# Minibinder mutations against a peptidylprolyl isomerase

The target was a peptidylprolyl isomerase: MAKYKLLYKLTHANGALADESGSAPFEFEIGDGQLDPCLESCIKEAEVGKLRTFLLGADEAFGAVHDEAIQVMNRSEFPDGFEIKIDTAVEFKTPTNESYVGCIDKIDGNDITVNFNHPLAGCDVVFQVEVLEKS

The starting minibinder was: RLFPRGQASGGRYVVFVSKEDYSPEELRRLAEALREYPELEIVEEPDGLYVEKYDPSRFNKYATYMTLARLRRLIRRFFASQ

In silico complex, binder last:
């Protein structure tokens, strides 16, 4: 598929920087799973050599918050010595070796609320991109 | 049932790659491949590999999640290419 070399910055509408390429160009292929589909759509519209700024409402970006993706786990499901703290990102694996990342949203005794929504779900975002090369 | 395998807090990122899931040879190949990433520290333990990164410039929950997810994806892509 199309290969891109680009610089980008993804920012929450409140100003918090969520992700960026940094000073070194980022390389990827459309559909390789490195970038979310909403960002790939923006990149396809950008012209080589021009800085583009996309203002994405939640419905255009990472979608709505889905309550079913917010799970309550028991503290005993976490390994001994595992640090359970609010706003910690945790990678989980299923028995079928699928991986999911969730954020610890709440700790209520032995009840640990883990939110598997994308952290920018329900948020307006600003995506800035400059495509350097396209092949 | 979910099994925690990685964590990110306070600019510290840790992904555990378990010997329960991968052979010793697979883990050796991963460790060798990750040497090309100087920002990563690979800690070999009896139970598996701990792939660690420290980036104190990323303290908000959005950046924390995105960075952990990117590290997880790197490891997954390595094994998918084998």
């Amino acid at each position: 598929m199309a290969k891109y070399k680009l610089l980008y910055k993804l920012t929450h509408a409140n100003g918090a920087l969520a992700d960026e390429s940094g000073s070194a160009p980022f390389e990827f292929e459309i559909g390789d799973g490195q970038l979310d589909p909403c960002l790939e759509s923006c990149i396809k519209e950008a012209e080589v050599g021009k800085l583009r700024t996309f203002l994405l409402g939640a419905d255009e970006a990472f979608g709505a918050v889905h309550d079913e993706a917010i799970q309550v786990m028991n503290r005993s499901e976490f390994p001994d010595g595992f640090e359970i703290k609010i706003d910690t990102a945790v990678e989980f694996k299923t028995p079928t070796n699928e991986s999911y990342v969730g954020c610890i949203d709440k700790i209520d005794g032995n009840d640990i609320t883990v939110n598997f929504n994308h952290p920018l779900a329900g948020c307006d975002v600003v995506f800035q991109v400059e495509v350097l090369e396209k092949s | 049932r979910l099994f925690p395998r990685g964590q990110a807090s306070g600019g510290r990122y840790v992904v555990f790659v378990s010997k329960e899931d991968y052979s010793p040879e697979e883990l050796r190949r991963l460790a060798e491949a990750l040497r090309e990433y100087p920002e990563l520290e690979i800690v070999e333990e009896p139970d598996g590999l701990y792939v660690e990164k420290y980036d104190p410039s990323r303290f908000n929950k959005y950046a924390t999640y995105m960075t952990l997810a990117r590290l997880r994806r790197l490891i997954r892509r390595f094994f998918a290419s084998q």

All structures and binding effects described here were computed, not measured.

## A69L

A69L was predicted to improve binding greatly and became the baseline. In the binder's second helix, Ala69 had made no lasting contact with the target, whereas leucine reached the target's Val101. The longer hydrophobic side chain probably filled space that a methyl group left open. The binder's Tyr62 also gained contacts with target residues Asp19 and Asp36.

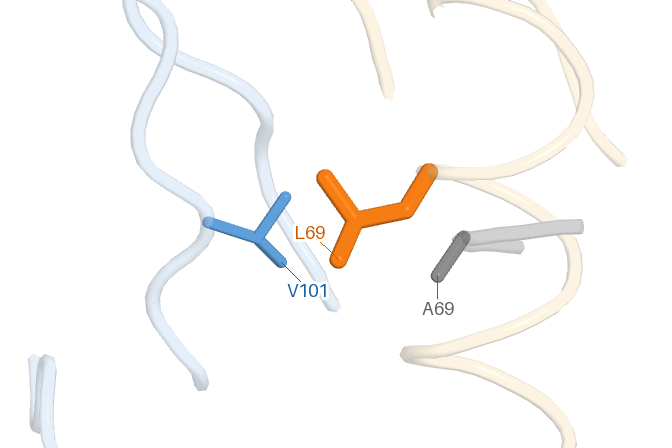
A69L beside the target's Val101, with the old side chain in gray, the new one in orange and target residues in blue. Here and below, any dashes link polar atoms that lie close in one sampled model; the text goes by what most predictions agree on, which may be fewer bonds.

## G6A

Predicted binding was much weaker with G6A. Gly6, in the binder's first strand, formed a backbone hydrogen bond with the target's Glu91. Alanine kept that bond, but the binder's Pro4 lost its packing against target Phe78, and binder Leu68 came away from target Val90 and Glu91. There may have been too little room here for even a methyl group.

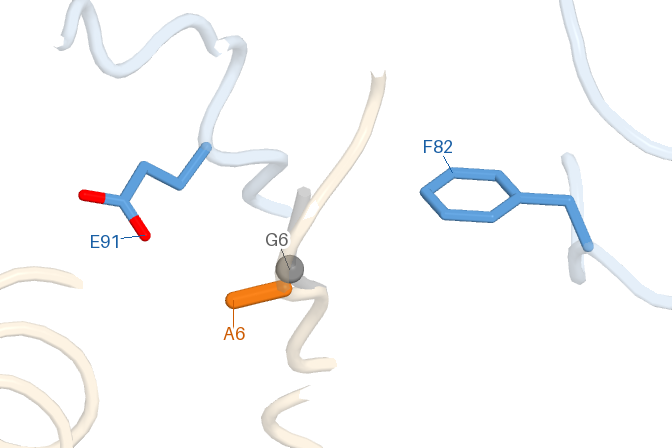
G6A with the target's Phe82 and Glu91.

## Y65R

The Y65R candidate was a far poorer predicted binder than the baseline. From the binder's second helix, Tyr65 had rested against the target's Val101, His118 and Pro119. Arginine kept Pro119 and reached the target's Cys103, but gave up Val101 and His118. A flexible, charged side chain was probably a poor substitute for an aromatic ring on this largely nonpolar patch.

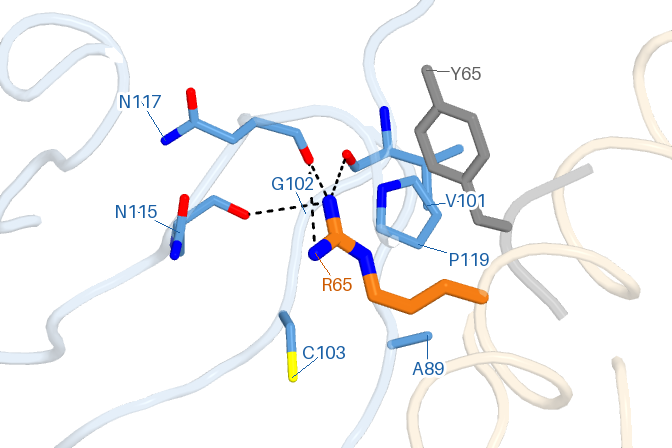
Y65R among target residues including Val101, Cys103 and Pro119.

## L2K

L2K left predicted binding about the same and was not kept. Leu2, in the binder's N-terminal loop, lay against the target's Phe92 and Phe116. Lysine preserved those contacts, added packing with target Tyr100 and hydrogen-bonded to target Gln71. Its long carbon chain apparently stood in for leucine, while the new interactions brought no net benefit.

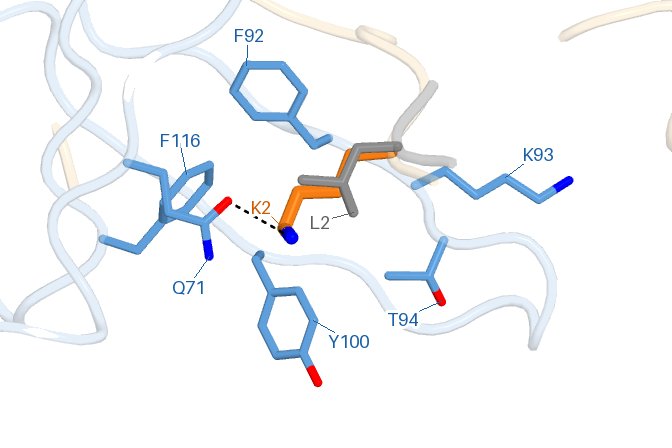
L2K with the target's Gln71, Phe92, Tyr100 and Phe116.

## R73H

The predicted effect of R73H was neutral, so the baseline stayed. Arg73, in the binder's second helix, had touched the target's Gly33 and hydrogen-bonded to its backbone, while the shorter histidine only grazed it. That bond seemed to contribute little, although a new hydrogen bond from binder Arg70 to target Tyr8 could have offset its loss.

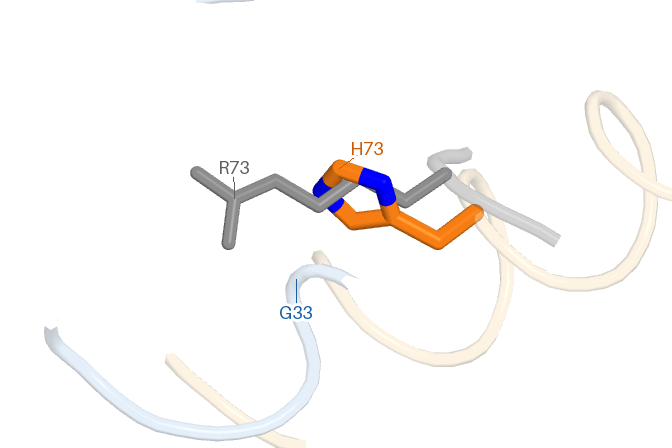
R73H next to the target's Gly33.

## R72P

R72P was predicted to impair binding severely. The binder's Arg72 had both packed against the target's Glu91 and formed a salt bridge with it, and proline retained only the packing. Proline also lacks the backbone NH that a helix needs, so it may have distorted the second helix. This mutation could not separate the cost of the lost charge from that of backbone strain.

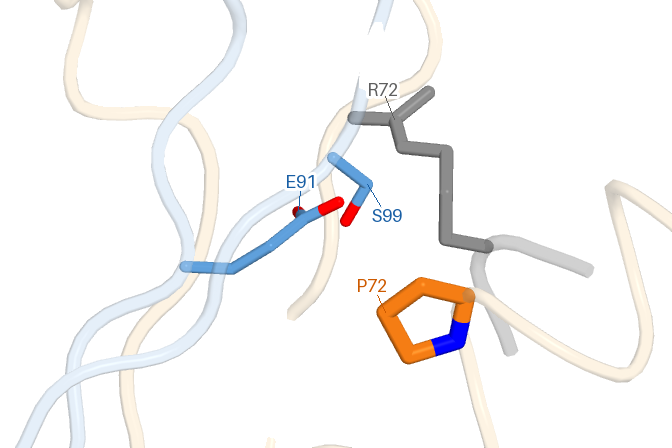
R72P with the target's Glu91 and Ser99.

## A8R

With A8R, the binder was predicted to bind much more weakly. Ala8, in its first strand, had paired with the target's Ala89 through a backbone hydrogen bond. Arginine lost the bond and made only glancing contact with target Thr88 and Ala89. Its bulk plausibly kept the two backbones apart.

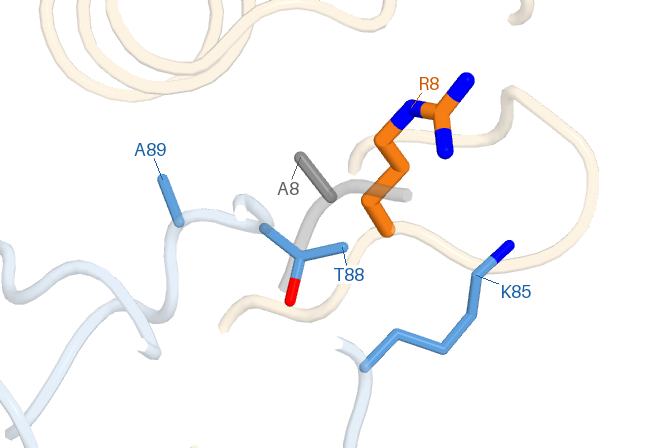
A8R near the target's Lys85, Thr88 and Ala89.

## A8L

A8L had a strongly negative predicted effect. Where the binder's Ala8 had bonded to the backbone of target Ala89, no contacts could be assigned to leucine, because this candidate could not be placed reliably on the target. The structural cause was therefore uncertain, but poor results with both a charged and a hydrophobic replacement suggested that size was the problem.

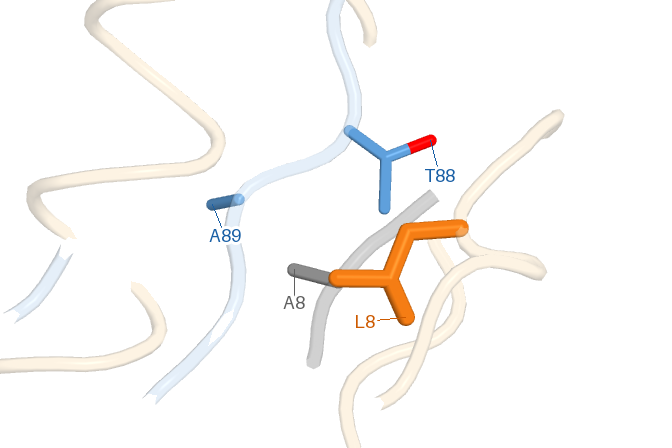
A8L with the target's Thr88 and Ala89.

## A63S

A63S made no appreciable difference to predicted binding and was not carried forward. Ala63, in the binder's second helix, only brushed the target's Ala18 and Asp19, and serine did the same. The position appeared peripheral enough for either small side chain, with the added hydroxyl finding no steady partner on the target.

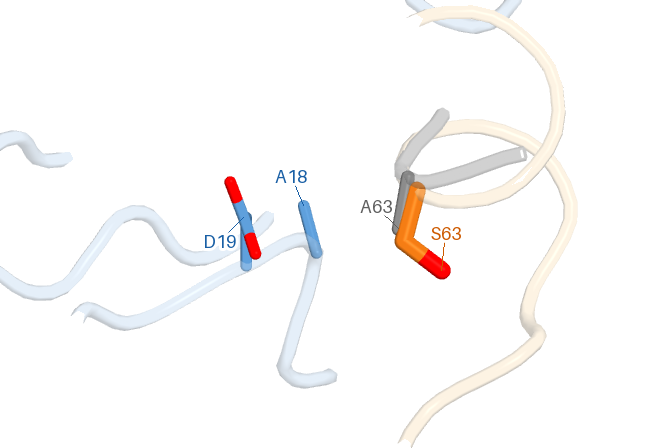
A63S beside the target's Ala18 and Asp19.

## G6L

G6L produced a much poorer predicted binder. Leucine packed against the target's Val90 and Glu91, but the backbone hydrogen bond that binder Gly6 had made to Glu91 disappeared. Along the same strand, the binder's Phe3 lost its backbone bond to target Lys93 and its packing with target Thr94 and Pro95. Together with G6A, this suggested that a side chain here crowded the interface, with the larger one disrupting the strand pairing itself.

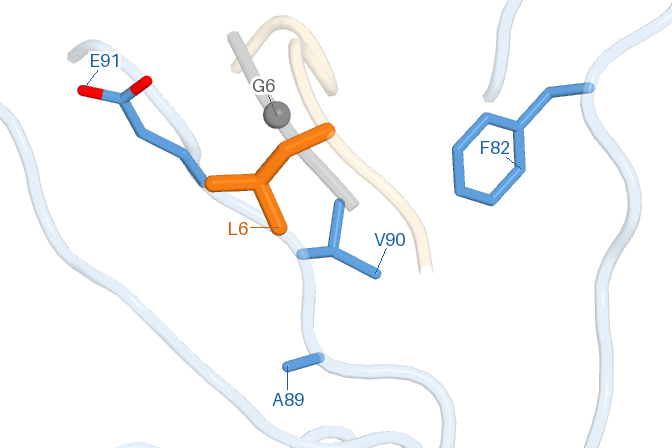
G6L among the target's Phe82, Ala89, Val90 and Glu91.

## Q7M

Predicted binding was essentially unchanged by Q7M, and the baseline kept its glutamine. In the binder's first strand, Gln7 lay against the target's Phe82 and hydrogen-bonded to the backbone of target Glu83. Methionine gave up that bond and packed against target Phe82, Glu83 and Thr88. The broader packing may have roughly repaid the lost polar interaction.

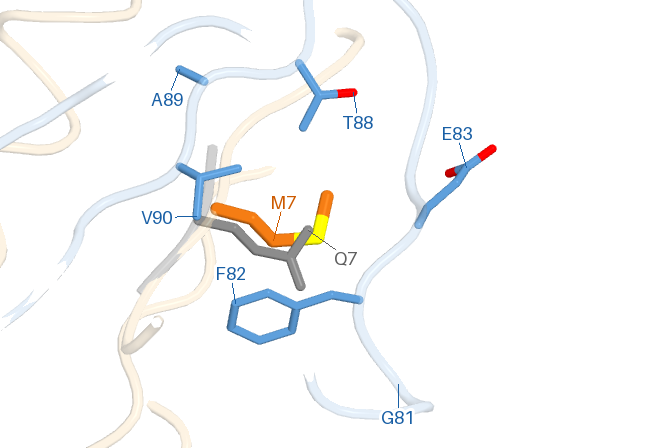
Q7M with target residues including Phe82, Glu83 and Thr88.

## Q7Y

The Q7Y candidate was predicted to bind more tightly, making Q7Y/A69L the baseline. Tyrosine also traded glutamine's hydrogen bond for packing against the target's Phe82, Glu83 and Thr88. Since methionine had reached the same residues without benefit, the partners alone did not explain the gain. A rigid aromatic ring may have fitted against Phe82 better than a flexible chain, and a new salt bridge between binder Arg5 and target Glu91 may also have helped.

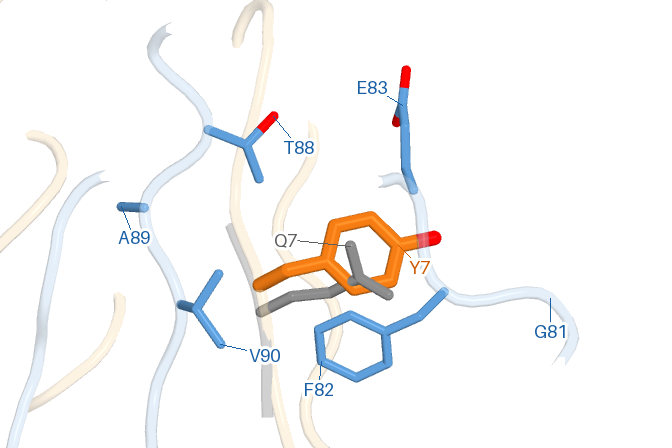
Q7Y with target residues including Phe82, Glu83 and Thr88.

## P4D

P4D was predicted to impair binding relative to the new baseline. Pro4, in the binder's first strand, had nestled among the target's Glu77, Phe78, Pro79, Phe82 and Phe92. Aspartate left that site and only skimmed target Glu91 and Lys93. The binder shifted on the target, and its Phe3 lost the backbone bond to Lys93. A carboxylate is costly to bury among aromatic rings, which probably made it unsuitable here.

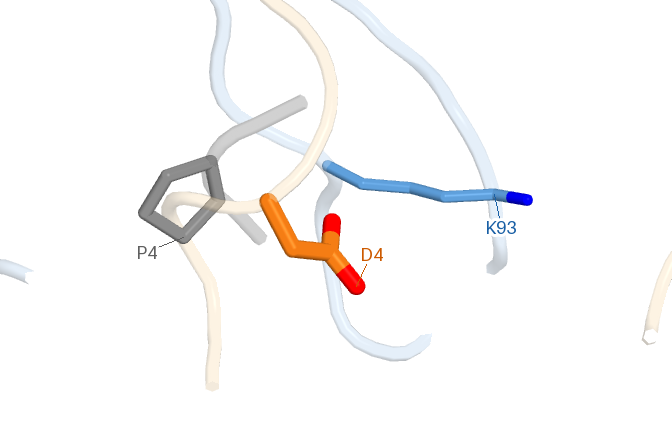
P4D near the target's Lys93, with the old binder superimposed on the new pose.

## R5I

R5I was neither a better nor a poorer predicted binder, and it was not kept. The binder's Arg5, in the first strand, had formed a salt bridge with target Glu91 and hydrogen bonds with target Asn97 and Ser99, but also sat near the positive charge of target Lys93. Isoleucine kept the backbone bond to Glu91 and packed along target Glu91, Phe92 and Lys93. Nonpolar contact and relief from repulsion may have balanced the lost polar bonds.

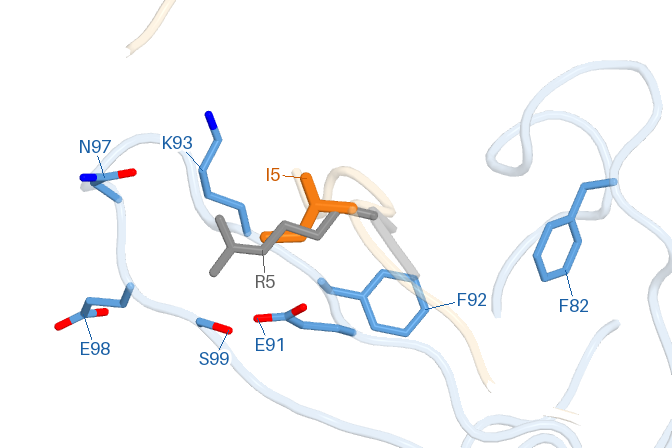
R5I with the target's Glu91, Phe92, Lys93, Asn97 and Ser99.

## F59Y

F59Y had no clear predicted effect, leaving the baseline in place. Neither phenylalanine nor tyrosine at this binder loop position made persistent contact with the target, so the extra hydroxyl presumably had nothing to engage across the interface.

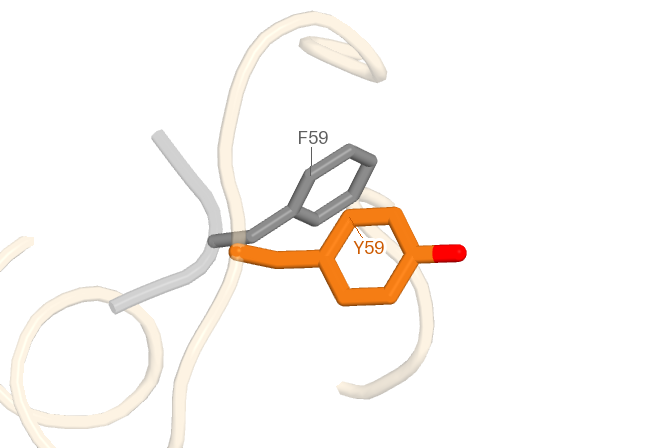
F59Y, with no target residue near enough to be drawn.

## T64A

The predicted effect of T64A was positive, and the mutation joined the baseline. In the binder's second helix, threonine and alanine both made only marginal contact with the target's Ala89, so the local contacts did not explain the result. Elsewhere, binder Arg70 gained a salt bridge to target Asp19 while binder Arg58 lost one. Alanine favors helices more than the beta-branched threonine does, so a steadier helix was one possible reason.

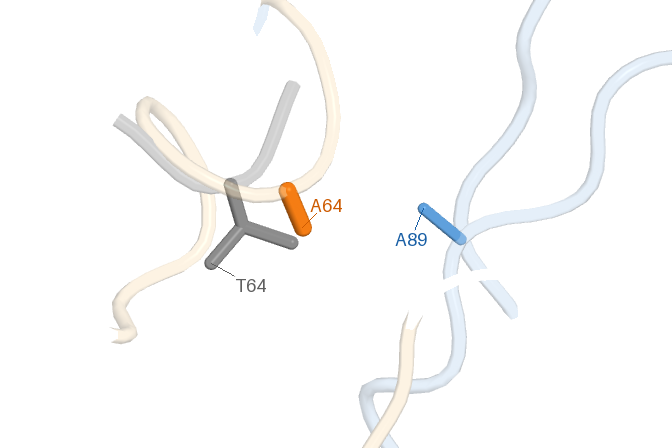
T64A beside the target's Ala89.

## Q7Y/T64A/A69L

The best design overall carried Q7Y/T64A/A69L. Its predicted binding was much stronger than that of the starting minibinder, and its interface was modelled with confidence.

Its sequence was: RLFPRGYASGGRYVVFVSKEDYSPEELRRLAEALREYPELEIVEEPDGLYVEKYDPSRFNKYAAYMTLLRLRRLIRRFFASQ

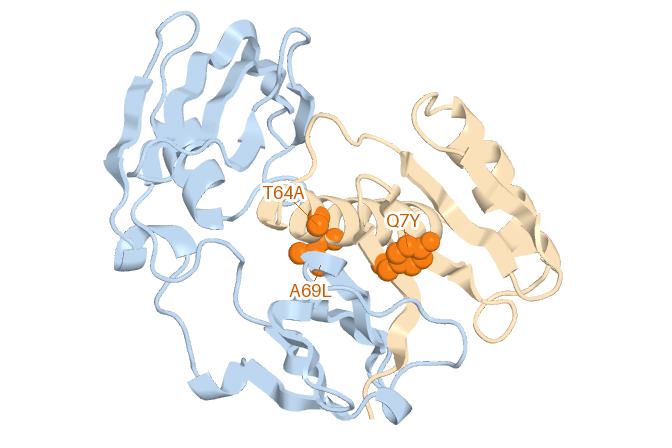
The whole complex, with the target in pale blue, the binder in pale orange and the Q7Y/T64A/A69L side chains as orange spheres.

## What this target wants from a binder

The predictions favored a binder strand paired closely with the target, with backbone bonds from binder Phe3 to target Lys93, from binder Arg5 and Gly6 to target Glu91, and from binder Ala8 to target Ala89. That strand did best with glycine at 6, alanine at 8, proline at 4 against the target's aromatic cluster, and tyrosine at 7 against target Phe82.

On the binder's second helix, they favored an aromatic ring at 65 and a hydrophobic leucine at 69, both meeting target Val101, along with alanine at 64. Binder Arg72 paired with target Glu91. In the best design, binder Tyr62 also packed broadly and binder Lys61 and Arg70 formed salt bridges, although no mutation tested those three. Binder positions 2, 5, 59, 63 and 73 tolerated the replacement tried at each, without predicted gain.

The changes to avoid, according to the predictions, were larger side chains at binder positions 6 and 8, a charged residue in place of Pro4 or Tyr65, and proline within the helix at position 72.